Engineer: What surface does this minibinder cover on its target, a bacterial Fido domain-containing protein?

Target: MRFLSLEEVIIIHDDQIERYGGSHGIRDLFLLESAIARLQTTFGGTDLYPSIFLKAAVLAHSLIKNHAFVDGNKRTGTVSMLVFLEINEYKLNISQKKLVEIILKVESGKWSLERFKKTIDINSSKIVK

Starting binder: MSDTKAYILGAIRLIEARFNKADGNGDPDENAERIRISELRIAAAEAGDRESAEKYNRELEAR

Predicted structure:
């Protein structure tokens, strides 16, 4: 399983700011590092997020809710999740419009982390080469 | 550009292409129907009609 590094998430963020606007900058580096490290959290030697889909959902949720960047936290969280799925040979099978609607519900708190995890799990599939 | 940056930007471009292909290159009538059923599923869920939302979800999975 391949994880995104701090450098890679910053590359994603800077690309999104360059393409769609906003201010560059990391507001809280500790919160950014925490969001990335959370995916590999263990409890009693057990992986707290054992599936790629749970890890993808947690990455997006943490980046969106932690607000570690000055701008583009929703965009960065969403694209980081999609890149994490892609580099592990998975894809999300929902429309871009639907994904935007879901991300807005996650940000507002209308969707729980549990509902978001289920939705990513149900709608993801292995990329067949 | 660094190898890391090129790899990440390449992945983003593949993801974008996949979204565009799914929305633009599929059967237009099937795409429109999937969108319509998806809107009905969301409306049912927002209204608390769990049974209708599950029915629409099964319909989407069958397509």
């Amino acid at each position: 399983m391949r994880f995104l590094s701090l450098e890679e998430v910053i590359i994603i963020h800077d690309d999104q700011i360059e393409r769609y606007g906003g201010s560059h900058g990391i507001r809280d580096l500790f919160l950014l590092e925490s969001a990335i490290a959370r995916l590999q959290t263990t409890f009693g030697g057990t992986d707290l997020y054992p599936s790629i889909f749970l890890k993808a959902a947690v990455l997006a949720h943490s980046l969106i809710k932690n607000h570690a960047f000055v701008d583009g936290n929703k965009r960065t969280g969403t694209v980081s999740m999609l890149v994490f799925l892609e580099i592990n040979e998975y894809k999300l099978n929902i429309s871009q419009k639907k994904l935007v609607e879901i991300i807005l519900k996650v940000e507002s708190g209308k969707w729980s982390l549990e509902r978001f995890k289920k939705t990513i799990d149900i709608n993801s599939s292995k990329i067949v080469k | 550009m660094s190898d890391t940056k090129a790899y990440i930007l390449g992945a983003i471009r593949l993801i974008e292409a996949r979204f565009n292909k799914a929305d633009g290159n599929g059967d237009p009538d099937e795409n429109a129907e999937r969108i319509r059923i998806s809107e009905l599923r969301i409306a049912a869920a927002e209204a608390g009609d769990r049974e209708s939302a599950e029915k629409y979800n099964r319909e989407l999975e069958a397509r």

Analyst: A mostly helical patch, where the target's hydrophobic I11, I12, V79, L82 and V83 lie among its charged E8, D15, R19 and E86. The binder's first helix runs along it. All structures here are modeled, so every effect on binding is a prediction.

Engineer: Round one makes I15L, E16Y and F19V in that helix. What happens?

Analyst: It comes out far behind in the prediction. Originally, binder I15 and F19 rest against target L82 and its neighbors, while binder E16 forms a salt bridge with target R19. The variant has no reliable pose, but lost charge pairing and altered packing may both contribute.

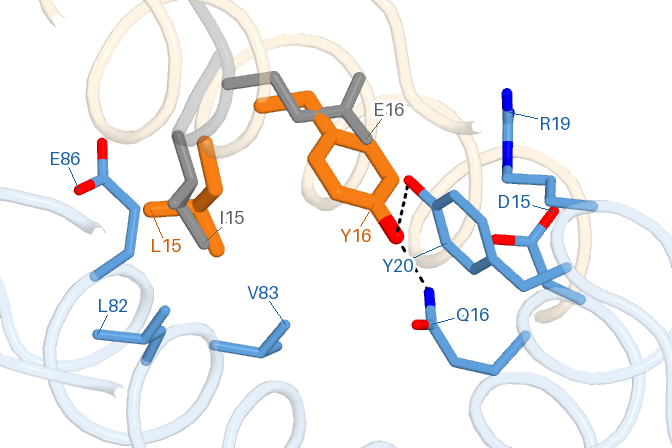
I15L and E16Y, with old side chains gray, new ones orange and target residues, including R19, L82 and V83, blue. In every panel, a dashed line is a polar contact in that particular model; only those that persist from model to model count as bonds in the text.

Engineer: Back on the starting sequence, what about I12M and I15F?

Analyst: The pair is inferior by the score, and its placement is uncertain. The isoleucines cover target V79, L82 and V83, a surface that may fit flexible methionine or bulky phenylalanine less well.

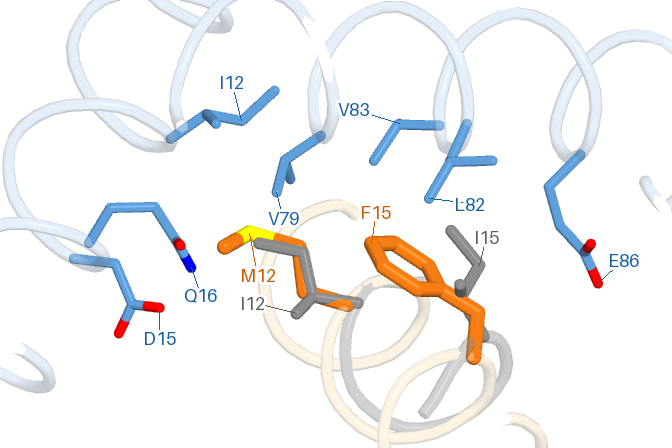
I12M and I15F with target V79, L82 and V83.

Engineer: And T4V, E16F and I42R?

Analyst: Computed binding goes down sharply, with no dependable pose. Phenylalanine cannot keep the salt bridge to target R19. Binder I42, on the second helix, touches target K98, which might repel an arginine.

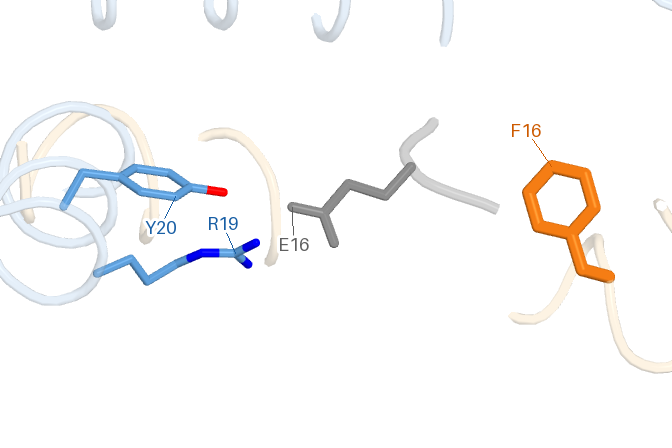
E16F laid onto the earlier pose, with target R19 and Y20.

Engineer: How do I8K, L9H and E16W fare?

Analyst: They are predicted to destabilize the complex greatly, and the new contacts are unclear. Binder I8 normally nestles against target E8, I11 and I12, and binder L9 against target D15. Partly burying a lysine could be costly, as could losing the glutamate again.

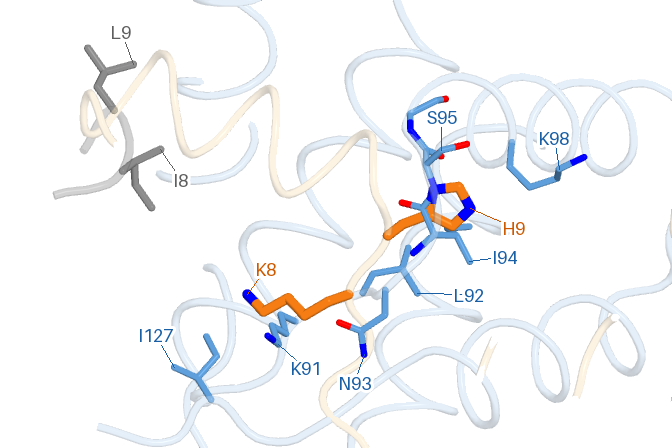
I8K and L9H laid onto the earlier pose, with target K91, I94 and Q96.

Engineer: Round five pairs I8L with A62S.

Analyst: The predicted effect is negative, with no trustworthy pose. Binder A62, on the third helix, has no stable target contact. That suggests isoleucine's shape matters against target I11 and I12, though neither mutation is isolated.

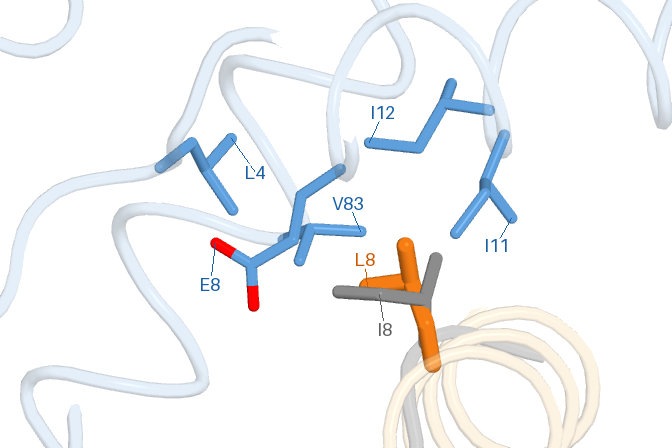
I8L with target E8, I11 and I12.

Engineer: What does A11L do alone?

Analyst: Computed binding goes up, and this becomes the parent sequence, the base for further mutations. Alanine grazes target V83 and E86, and leucine also brushes target I87, which binder Y7 stops touching. Binder I12 gains contact with target I12 and D15. The larger side chain may help seat the helix on the hydrophobic patch.

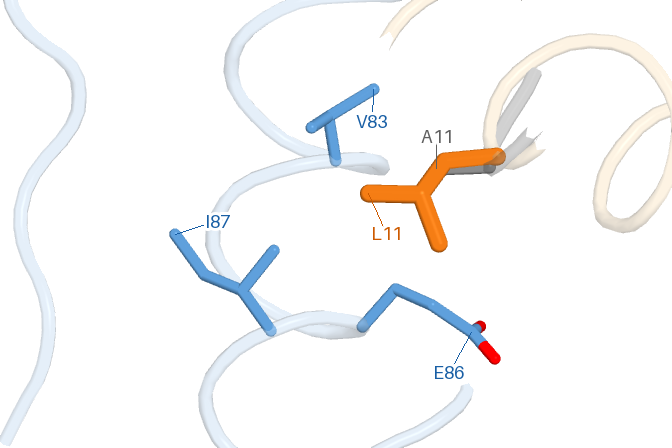
A11L with target V83, E86 and I87.

Engineer: What about adding D3L and I12Y?

Analyst: The result is far superior by the score, and both enter the parent sequence. Binder position 3 has no lasting contact either way, and tyrosine keeps target V79 while losing target I12 and D15. Elsewhere, binder T4 and L9 gain target I11, and binder L11 settles onto target V83. That packing may explain the gain, but neither mutation can take sole credit.

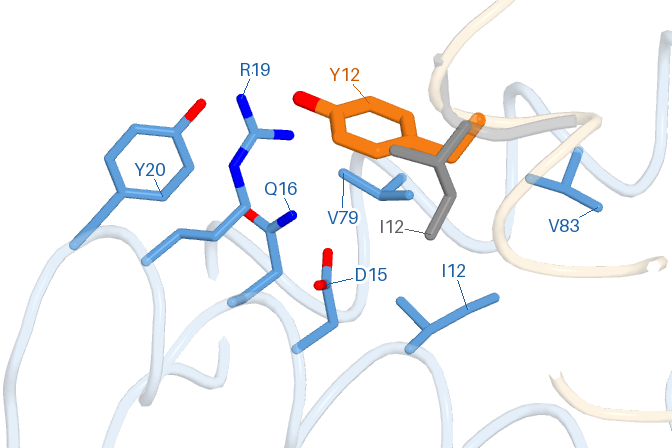
I12Y with target I12, D15 and V79.

Engineer: Round eight combines the reversal Y12I with E46K.

Analyst: The prediction is about level, so the parent sequence stays. Isoleucine regains target I12 and D15, while other contacts slip, including binder T4 with target I11. Position 46, on the binder's second helix, stays off the interface. Tyrosine therefore looks dispensable.

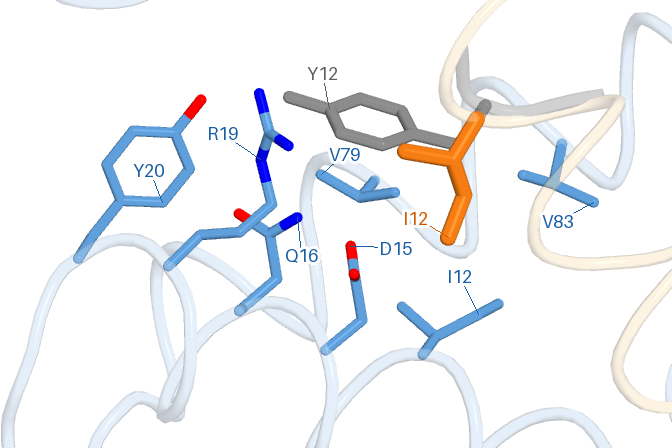
Y12I with target I12, D15 and V79.

Engineer: What about L9R and I15Y?

Analyst: The predicted effect is strongly negative, and no pose is convincing. Binder L9 lies against target I11 and D15, and binder I15 against target L82, V83 and E86. Larger, more polar replacements may disrupt that packing.

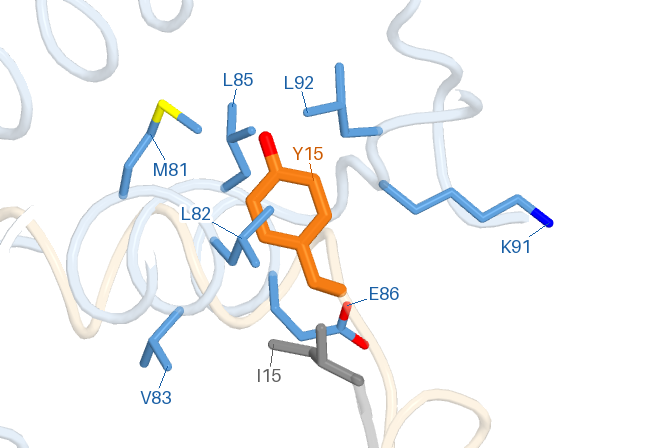
I15Y laid onto the earlier pose, with target L82, V83 and E86.

Engineer: And K5M with F19W?

Analyst: That comes out behind in the prediction. Methionine keeps lysine's contact with target I11. Tryptophan keeps target L82, Q96 and L99 and adds a hydrogen bond to the backbone of target I94. However, binder L11 loses target V83, which may outweigh the new bond.

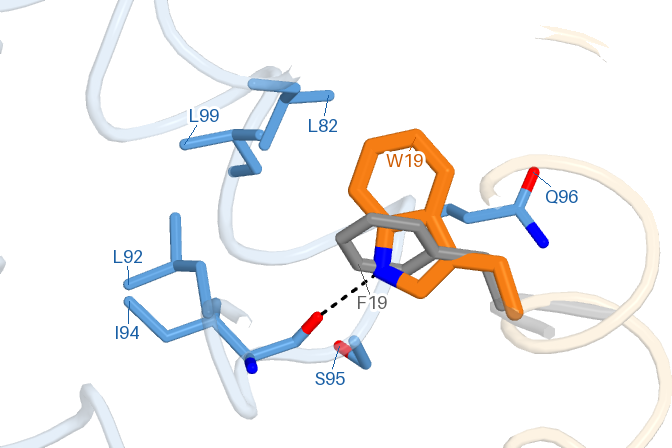
F19W with target L82, I94, Q96 and L99.

Engineer: Round eleven makes Y12I, R41M and E46K.

Analyst: It comes out far ahead in the prediction and becomes the parent sequence. Isoleucine again adds target I12 and D15 to its contact with target V79. Only R41M distinguishes this from round eight, so it earns the credit in this background. Yet neither residue at that second-helix position holds a target contact, so the contacts leave the gain unexplained.

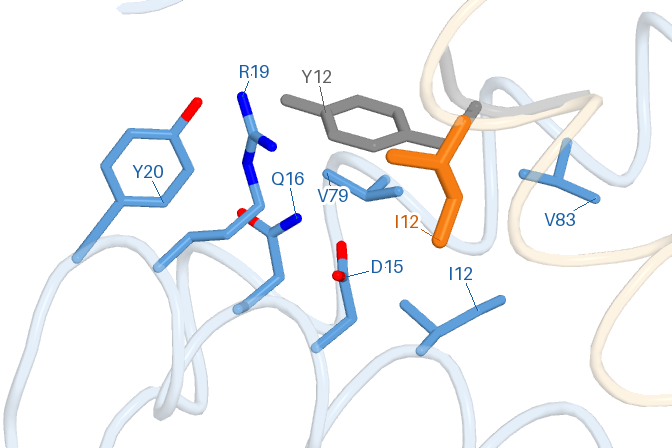
Y12I with target I12, D15 and V79.

Engineer: From there, what do A22R and N25D do?

Analyst: Computed binding hardly moves, and neither is kept. Unlike alanine, arginine reaches from the end of the first helix to hydrogen-bond with the backbone of target N93 and I94. Binder loop position 25 only skims target Q96 either way. The new bonds may merely replace bonds to water.

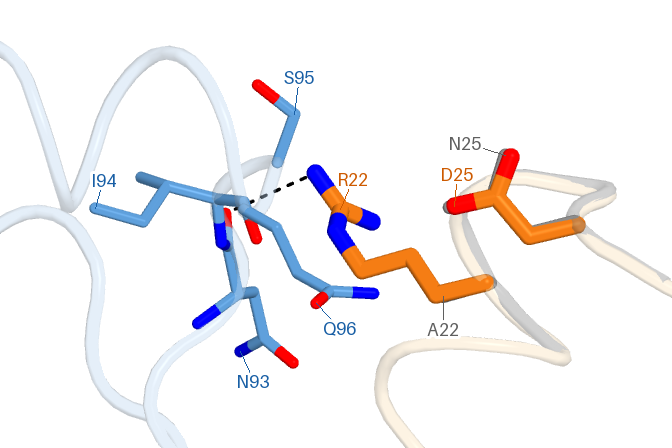
A22R and N25D with target N93, I94 and Q96.

Engineer: How about F19I and E39H?

Analyst: They roughly tie with the parent sequence by the score. Isoleucine keeps target Q96 but gives up target L82, S95 and L99, and binder N20 and D23 lose hydrogen bonds to that glutamine. Binder position 39 has no persistent contact before or after. The contacts don't explain why so little changes.

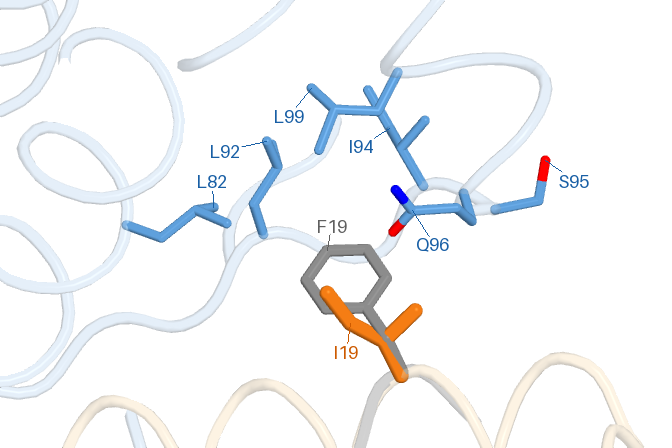
F19I with target L82, S95, Q96 and L99.

Engineer: Round fourteen brings D23S, E39K and G48P.

Analyst: This is far inferior by the score. Binder D23 sits against target S95 and Q96, bonding to the latter's backbone and side chain, whereas serine scarcely reaches it. Binder E16 and N20 also lose hydrogen bonds to target Y20 and Q96. The other mutations lie off the interface, though proline could strain the binder's loop, so the cause is unsettled.

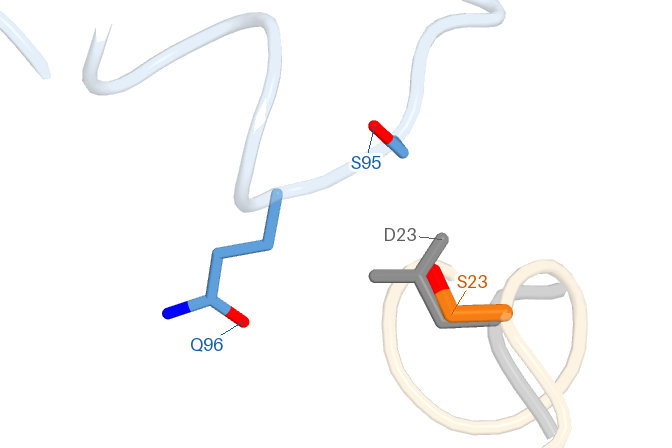
D23S with target S95 and Q96.

Engineer: What of L9N, I15Y and E39Y?

Analyst: They are predicted to destabilize the complex severely, and the binder shifts. Its residue 9 moves from target D15 to E86, its residue 15 leaves target L82 and V83, and its Y39 meets target F30. The salt bridge to target R19 breaks. As in round nine, the replacements probably fit the original site poorly.

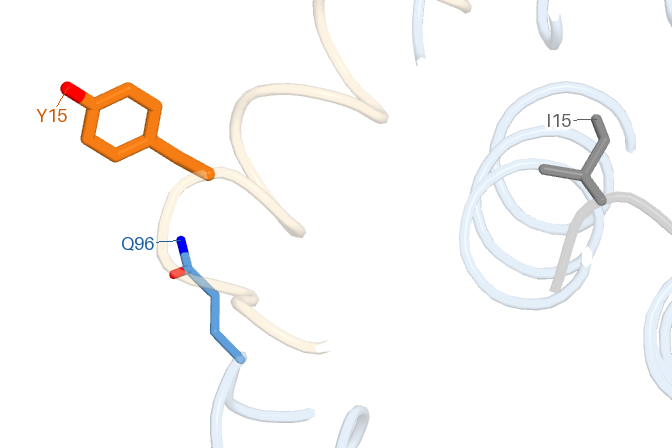
I15Y with target Q96, the old binder laid onto the new pose.

Engineer: And F19I by itself?

Analyst: The predicted effect is neutral, and phenylalanine stays. The same packing and hydrogen bonds to target Q96 disappear as in round thirteen, suggesting that neither the ring nor those bonds are essential.

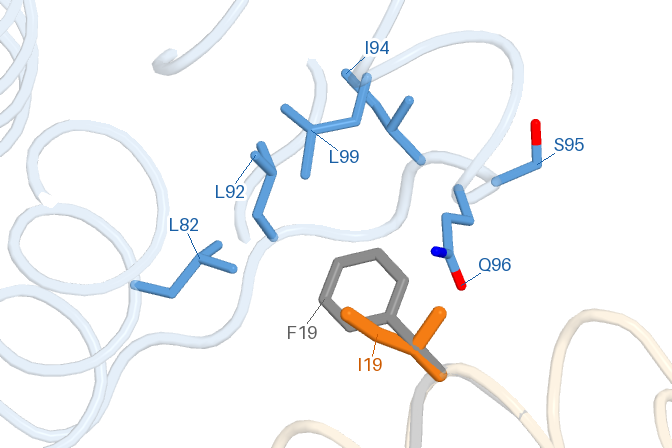
F19I with target L82, Q96 and L99.

Engineer: What does R18T do?

Analyst: Computed binding holds about steady, so the parent sequence stands. Arginine's salt bridge with target E86 gives way to threonine touching target K91. The bridge may be worth little, or the new contact may compensate.

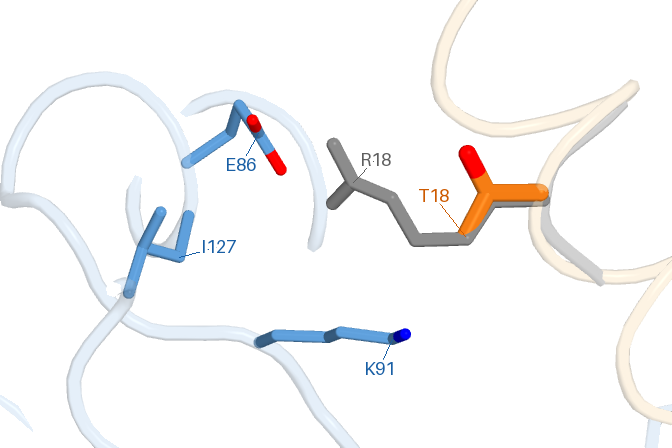
R18T with target E86 and K91.

Engineer: Round eighteen combines I8P, R18E and D23L.

Analyst: It falls far behind in the prediction and cannot be placed reliably. Proline may distort the helix where it meets target I11 and I12, glutamate may repel target E86, and leucine's side chain cannot hydrogen-bond to target Q96. Any of these could contribute.

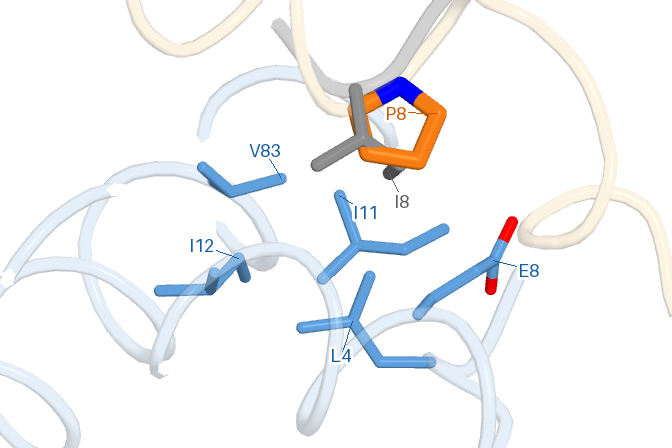
I8P laid onto the earlier pose, with target E8, I11 and I12.

Engineer: What about F19R?

Analyst: It is about even by the score and is not kept. Arginine retains target L82, loses target L99, and hydrogen-bonds to target Q96 and the backbone of target L92 and I94. Binder N20 and D23 lose bonds to that glutamine, so gains and losses may cancel.

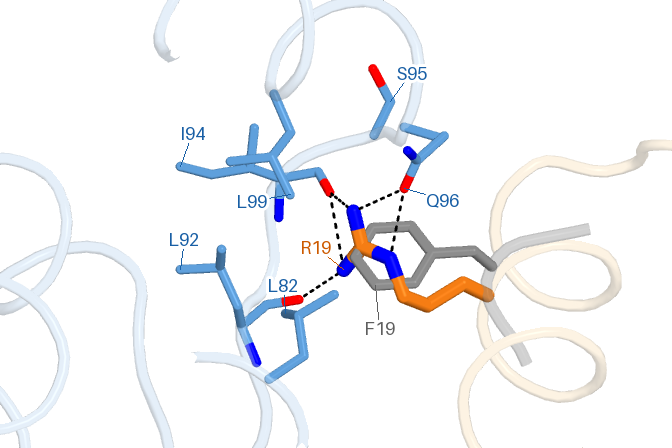
F19R with target L82, L92, I94 and Q96.

Engineer: Which design is best overall?

Analyst: The one from round eleven, which is far superior to the start by the score and has a confidently predicted interface. It carries D3L, A11L, R41M and E46K, with isoleucine restored at position 12.

Final binder: MSLTKAYILGLIRLIEARFNKADGNGDPDENAERIRISELMIAAAKAGDRESAEKYNRELEAR

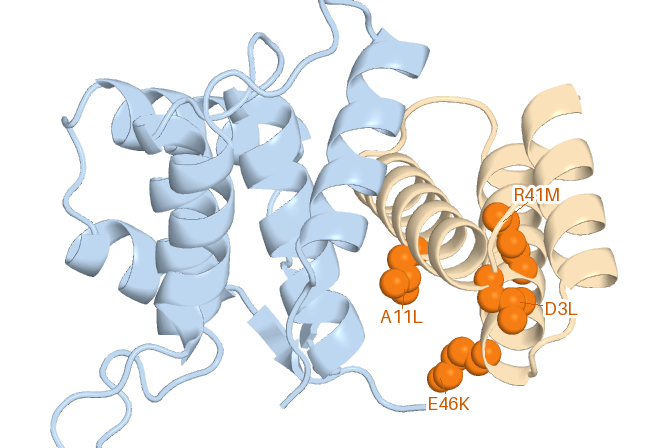
The final complex, with the target pale blue, the binder pale orange and side chains that differ from the start as orange spheres.

Engineer: So what does this target want from a binder?

Analyst: The predictions favor a helix with an aliphatic face, where binder I8, L9, L11, I12 and I15 cover the patch around target I11, I12, V79, L82 and V83. Polar partners flank it: binder R13 pairs with target D15, binder E16 with target R19 and Y20, and binder D23 with the backbone of target Q96. Binder position 18 tolerates threonine, and position 19 isoleucine or arginine. Away from the interface, methionine is favored over arginine at binder position 41.

The predictions disfavor designs that replace binder I8 or D23, put polar residues at position 9, or put aromatics at 15 or 16, although all these warnings come from combined mutations. They favor keeping the hydrophobic face compact and its acidic partners in place.